# Fitting a minibinder to an acyl-CoA thioesterase

The starting design is an 80-residue minibinder that lays a helix and a strand against its target, an acyl-CoA thioesterase from Alphaproteobacteria. Nothing here has been tested at the bench: the structures and all effects on binding are computed predictions.

Target sequence: MRAGLPAGRQPGEAAMNRMHPSAPDLRDRAVFGFFTEESLRIADLDINGHVNNVAFIQLMENARNQFIDTQTPLKRSEKMTFMLVKFDVNFIGQLHYPGKVESACRVLELGRSSLTFGQALFDGARCAATARAVIVNVDRAAQKATPFTESGRLALEALLSIGGVR

Starting design: DDDDDADDDDEDYNIKKAFKNQKFWLKLFLKIVKKFNREFGDKFGHGTSVSVVFSDNTLEIKMDYTDKDGKDYVYEKILS

Structure prediction before any mutation:
């Protein structure tokens, strides 16, 4: 049996940039402009004394909601809401109680009715997790994806720049 | 289902199904993550990726992780 080197493939950054020219590295704190700070709680610990990965997902959900509420003109109402339809998360490192964590959030992509977030959790300079989350603007009564309004779309387009905040 | 596949809408998700069942799917997803964290805690928080996709009438969960001995595992489940 062959023991493989870790498959941490690191092509030259120029080659990676040509293959993925606009994809930000979500492990890099510098690609974000919006952060929420959260105190870790003893109730979030698993049996091994580490912060449970469910807590990671919940911290990321909170950051998305706060980003939407404070950085965008998008509104939830009795007629309109947002629905998570895809969530990819990479757990990179552990979080430890007691402590604080920063949950970072930015817009990566904008579709007609969808918004893709890039997210990360930071313990100081160390990245503990990254994620991509796709939400869809939904008409509650029709149960259908609904395009963003013209003004909402313009505001969201402004946030596509690196780290974009208001 | 006779939906029009020639539609160039950038929405490829089954919104009606996701809307009606998202709370259920998210709870199930969190239960699965919690179960693995409890059983494989030292593996799960290190080099592990988890994906959840609601597509058509299915929920896809995929987990890739590496154990302490360096062996790679893939767990994949499709629910309908």

The binder's first strand pairs with a target strand through backbone hydrogen bonds to Val85, Phe87, Val89 and Phe91. The binder's second helix covers two mostly hydrophobic patches. Its Ile15 and Phe19 lie over the area around target Met83, Val136 and Val138, while its Phe29, Leu30 and Val33 gather around target Ile57.

Each round makes one or more swaps in the template, meaning the best design so far.

## The binder's loop near target Phe91

Round 1 tries His46→Tyr in the loop after the second helix, and it scores level with the starting design. The histidine only grazes target Phe91 and Ile92, and the tyrosine finds no lasting partner, so the larger ring seems to add nothing. His46 stays.

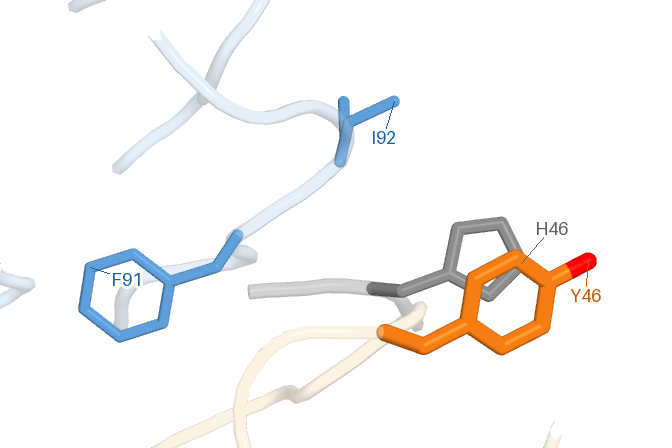
His46→Tyr beside target Phe91 and Ile92, with the old side chain in gray, the new one in orange and target residues in blue. These views use one predicted model apiece and draw its polar contacts as dashes; only those that persist from model to model count as bonds in the text.

In round 2, Phe44→Tyr in the same loop also ties and is dropped. The phenylalanine rests against target Asn53 and Phe91, whereas the tyrosine keeps neither contact. That suggests this packing contributes little.

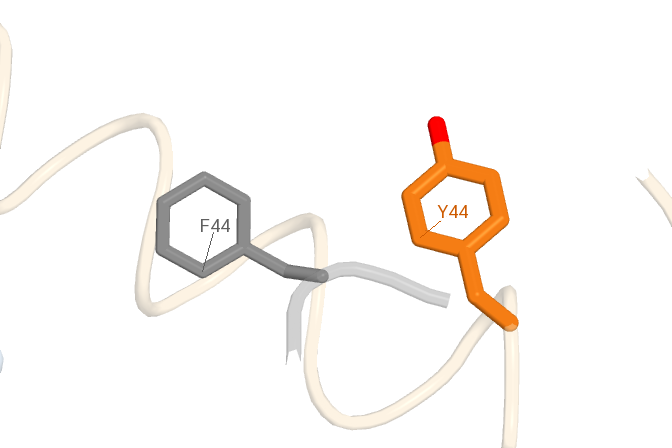
Phe44→Tyr, with the old binder overlaid on the new pose and no target residue near enough to draw.

## Target Ile57 and the neighboring strand

Round 3 makes Leu30→Val in the second helix and scores about the same, leaving the template unchanged. Leucine reaches target Val54 and Ile57, but the shorter valine reaches only Val54. Binder Lys34 also settles against Val54, which may offset the loss.

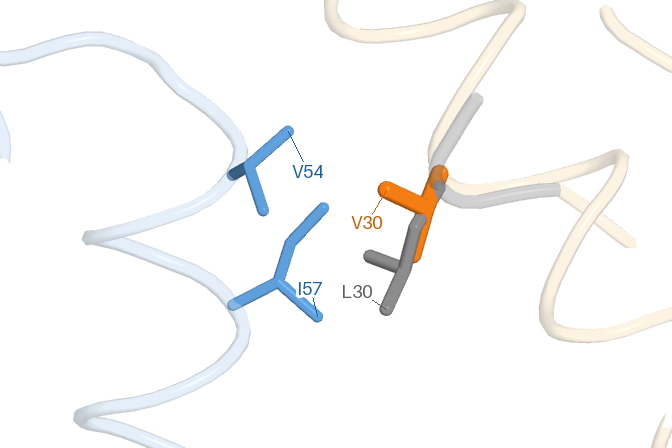
Leu30→Val with target Val54 and Ile57.

Round 4 combines Asp10→Val in the first helix with Trp25→Phe and Leu26→Phe in the second, and the result scores above the template. Positions 10 and 25 make no stable target contact before or after. Phe26, unlike the leucine, lies against target Ile57 and Leu84, while the binder shifts and its Ile15 leaves target Val138. A ring bridging those aliphatic side chains is a plausible explanation, but no single swap can take the credit. All three carry forward.

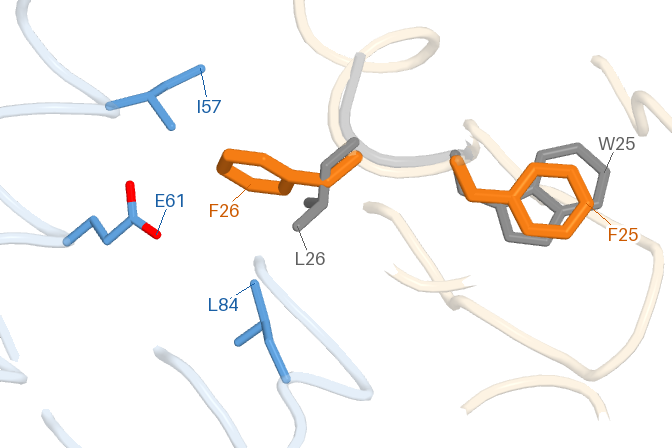
Leu26→Phe and Trp25→Phe with target Ile57, Glu61 and Leu84.

Val52→Thr, on the pairing strand, comes out even with the new template in round 5. Both residues keep the backbone hydrogen bond to target Phe87. Threonine trades valine's packing against that residue for another hydrogen bond to its backbone. Both are β-branched and suit a strand, which may explain the tie. Val52 remains.

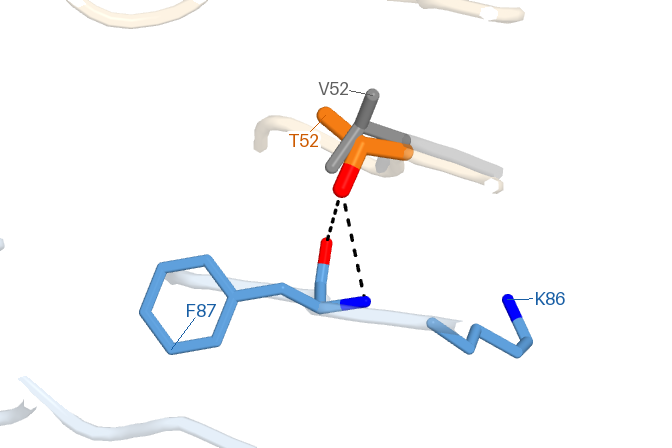
Val52→Thr with target Lys86 and Phe87.

## Along the second helix and its loop

Round 6 brings Phe19→Thr and Phe26→Ile in the helix together with Gly45→Ser in the loop, and scores on a par with the template. Phe19 covers target Thr81, Met83 and Val138, whereas threonine just brushes Met83. Ile26 loses the contacts with target Ile57 and Leu84, and Ser45 holds on to nothing.

The binder shifts, however, bringing its Ile15 onto target Val138 and its Asn37 onto target Asn53. These gains may compensate, but the tie is also a reason for caution about crediting Phe26 in round 4. None of the swaps is kept.

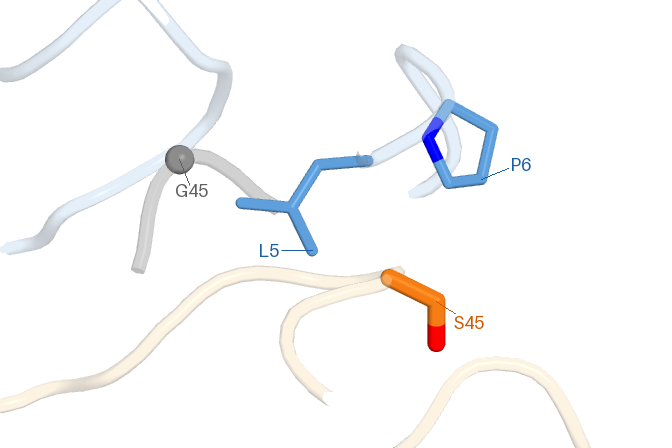
Gly45→Ser with target Leu5 and Pro6, the old binder overlaid on the new pose.

Round 7, Lys34→Tyr in the helix, makes no appreciable difference and is set aside. Lysine skims target Val54, and tyrosine does little more with Asn52 and Val54, although the pose moves. The position appears too peripheral to bury a ring.

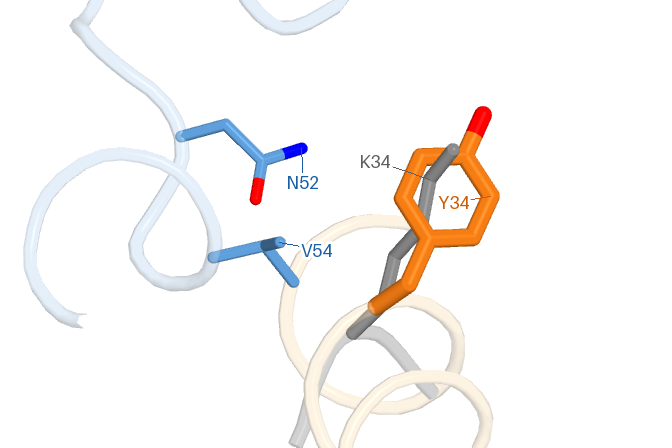
Lys34→Tyr with target Asn52 and Val54.

Near the start of that helix, Lys16→Ser matches the template in round 8. Serine gives up the lysine's contact with target Gln143, which therefore looks dispensable. The template keeps Lys16.

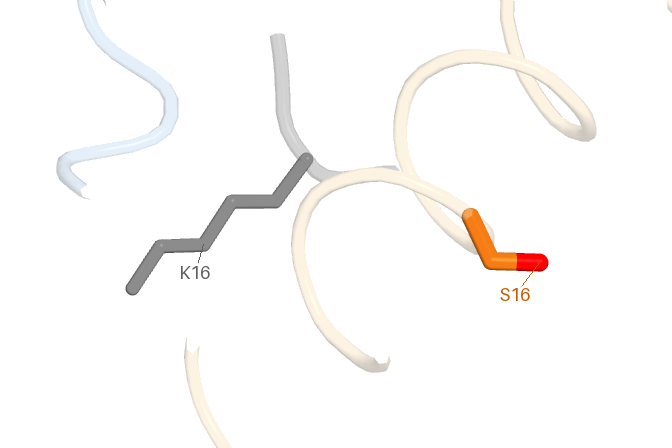
Lys16→Ser, with the old binder superimposed on the new pose and no target residue within drawing range.

Round 9 returns to the loop with Phe44→Gln and scores neither above nor below the template. In a shifted pose, a hydrogen bond to target Asn53 replaces the ring's packing against Asn53 and Phe91. Phenylalanine stays, though with tyrosine and glutamine both tolerated, the position seems permissive.

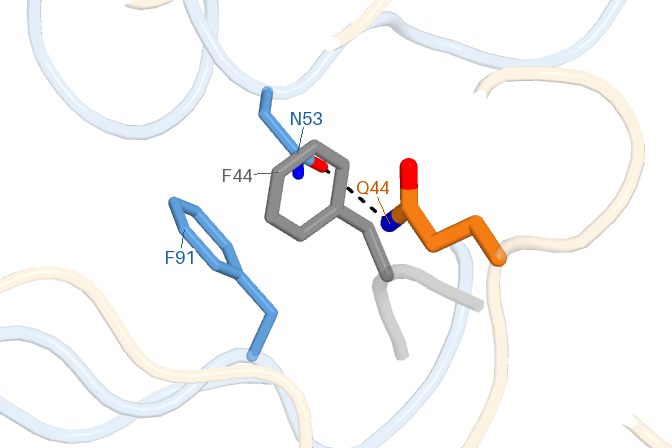
Phe44→Gln with target Asn53 and Phe91.

## The target's sheet and its margins

Round 10 puts Glu11→Val in the first helix, for a tie. Glutamate has no regular partner at this stage, while valine meets target Val136. That is a reasonable hydrophobic match, but binder Phe19 slips off target Thr81, perhaps cancelling any gain. Glu11 is retained.

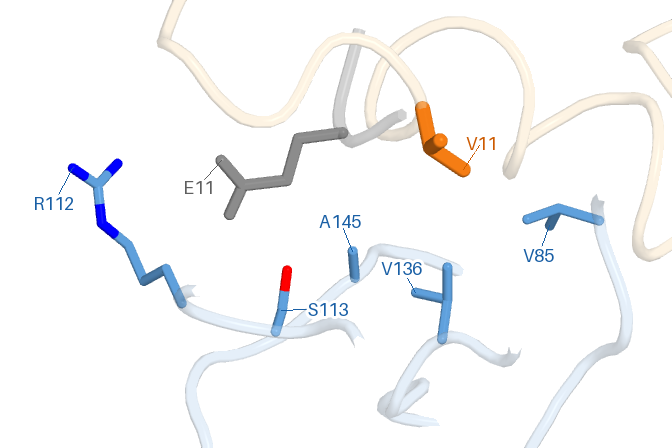
Glu11→Val with target Val85, Arg112, Ser113, Val136 and Ala145.

Round 11 joins Asp7→Ser in the first helix, Lys34→Gln in the second and Ser51→Glu on the strand, and together they score level with the template. Positions 7 and 34 touch the target faintly at most, before or after. Ser51 hydrogen-bonds to target Asp88. In the shifted pose, glutamate forms a salt bridge with target Lys86 but also puts its negative charge beside Asp88. Attraction and repulsion may cancel, though the combined swaps leave that uncertain. The template is unchanged.

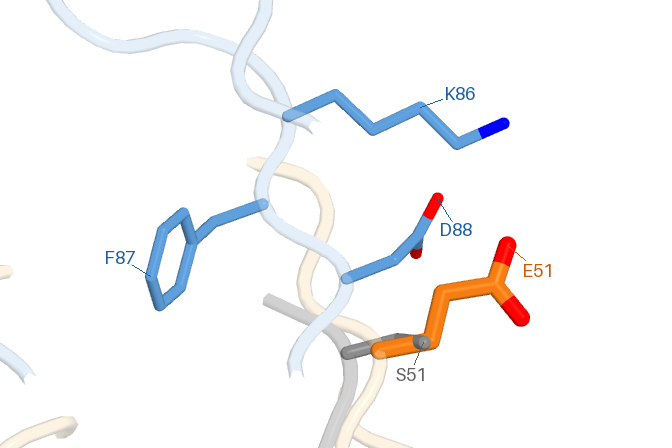
Ser51→Glu with target Lys86, Phe87 and Asp88.

In round 12, Ile15→Gln in the second helix scores much the same and is not adopted. Isoleucine leans on target Gln143 and Lys144, while glutamine makes no lasting contact. The binder readjusts so that its Phe19 reaches Gln143. Either the isoleucine contributes modestly or the rearrangement covers for it.

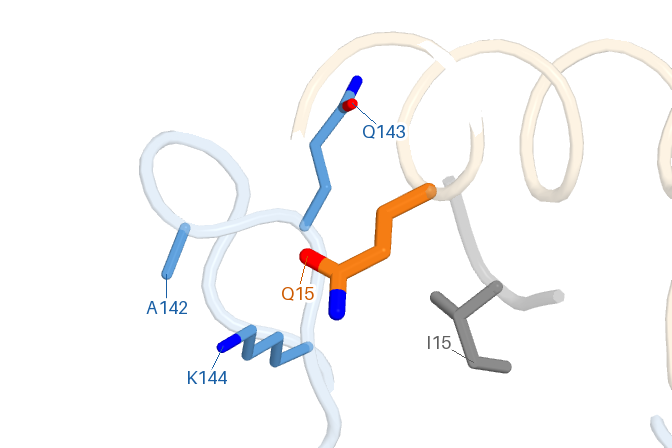
Ile15→Gln with target Ala142, Gln143 and Lys144, the old binder overlaid on the new pose.

## Between the target's helix and its pairing strand

Round 13 tests Phe29→His in the second helix, and it scores below the template. Both rings sit against target Ile57 and Phe87, so the contacts alone do not explain the drop, although the pose shifts. A likely reason is that the smaller, polar histidine pays to shed water between hydrophobic side chains. Phe29 stays.

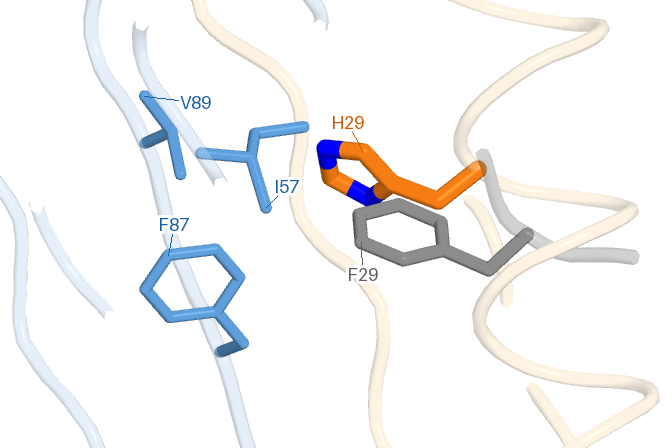
Phe29→His with target Ile57, Phe87 and Val89.

With Thr48→Phe at the start of the binder's strand, round 14 scores above the template. The backbone hydrogen bond to target Phe91 survives, and the new ring adds side-chain packing against Asn53 and Phe91. As the pose adjusts, binder Phe44 gives up those same partners, and binder Val33 moves from Asn53 to Phe91. Farther away, binder Tyr13 and Ile15 gain contacts with target Val85 and Val138, respectively.

A ring anchored on a paired strand may cover this spot better than one reaching in from a loop. Phe48 joins the template.

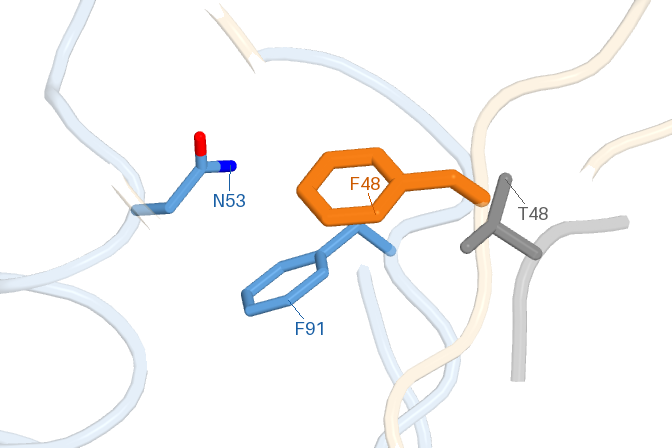
Thr48→Phe with target Asn53 and Phe91.

Round 15 makes Leu30→Phe in the second helix and lands below the updated template. The ring touches target Val54 and Ile57 just as leucine does, and the binder shifts. Since the smaller valine is tolerated in round 3, the trouble is probably excess bulk or an awkward shape. Leu30 is kept.

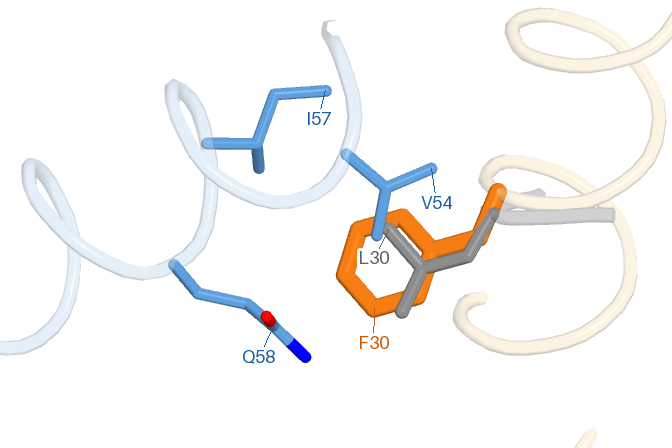
Leu30→Phe with target Val54, Ile57 and Gln58.

## The patch around target Met83

Ile15→Trp, in round 16, lifts the design above the template and carries forward. By now the isoleucine touches target Met83, Val138, Gln143 and Lys144. Tryptophan keeps these and extends to Val85, Val136 and Ala145. In the accompanying shift, binder Asp7 engages target Arg112 and Ser114, binder Phe19 reaches target Arg140, and binder Phe26 leaves target Leu84.

Read alongside the glutamine tie, this suggests that isoleucine underuses a broad, largely nonpolar surface that an indole ring can cover. A position that tolerates losing its contacts can still have much to gain.

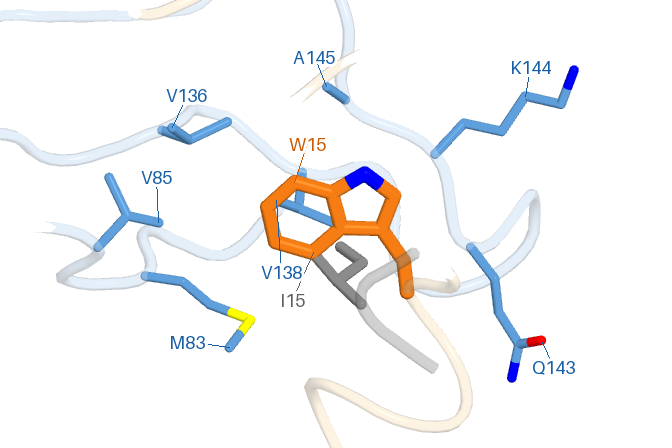
Ile15→Trp with target Met83, Val85, Val136, Val138, Gln143, Lys144 and Ala145.

Round 17 places Ala18→Phe one helical turn along, and it scores above the template. Alanine touches only target Met83, whereas phenylalanine spans Met83 and Val85 as the pose shifts again. The ring plausibly extends the hydrophobic cover beside binder Trp15, and the swap is kept.

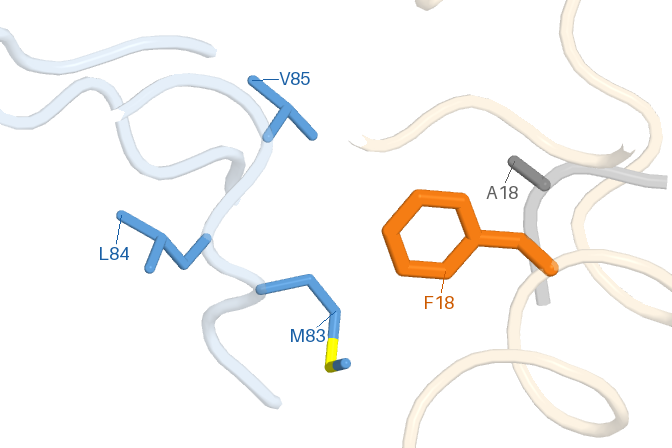
Ala18→Phe with target Met83, Leu84 and Val85.

## The whole interface

The round 17 design is the best overall and scores far above the start, with a confidently predicted interface. It carries Asp10→Val, Ile15→Trp, Ala18→Phe, Trp25→Phe, Leu26→Phe and Thr48→Phe.

Final design: DDDDDADDDVEDYNWKKFFKNQKFFFKLFLKIVKKFNREFGDKFGHGFSVSVVFSDNTLEIKMDYTDKDGKDYVYEKILS

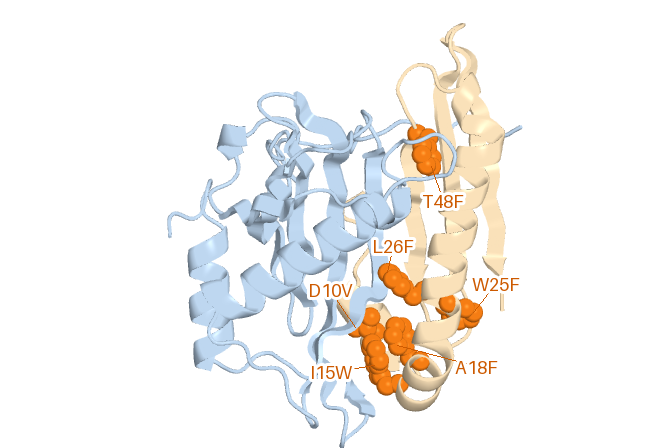
The final complex, with the target in pale blue, the binder in pale orange and side chains that differ from the start as orange spheres.

The predictions favor large aromatic side chains over target Met83, Val85, Val136 and Val138, supplied by binder Trp15 and Phe18. Binder Val10 ends up on this patch too, though its value is never separated from that of Phe25 and Phe26. Nearby, binder Asp7 hydrogen-bonds along target Arg112 to Ser114, and binder Glu11 forms a salt bridge with Arg112. Neither is tested in that final arrangement.

The favored designs also keep the backbone pairing along target Val85 to Phe91, with a phenylalanine at binder position 48 covering target Asn53 and Phe91. Around target Ile57, they have a nonpolar ring at binder position 29 and a modest aliphatic side chain at 30.

The swaps to avoid, as modelled, are a polar ring at 29 and a bulky ring at 30. Those tried at binder positions 16, 34 and 44 to 46 bring no predicted gain, and neither do the variants that add a hydrogen bond or salt bridge along the strand. This target is predicted to reward hydrophobic coverage where there is room for it, built on an intact strand pairing.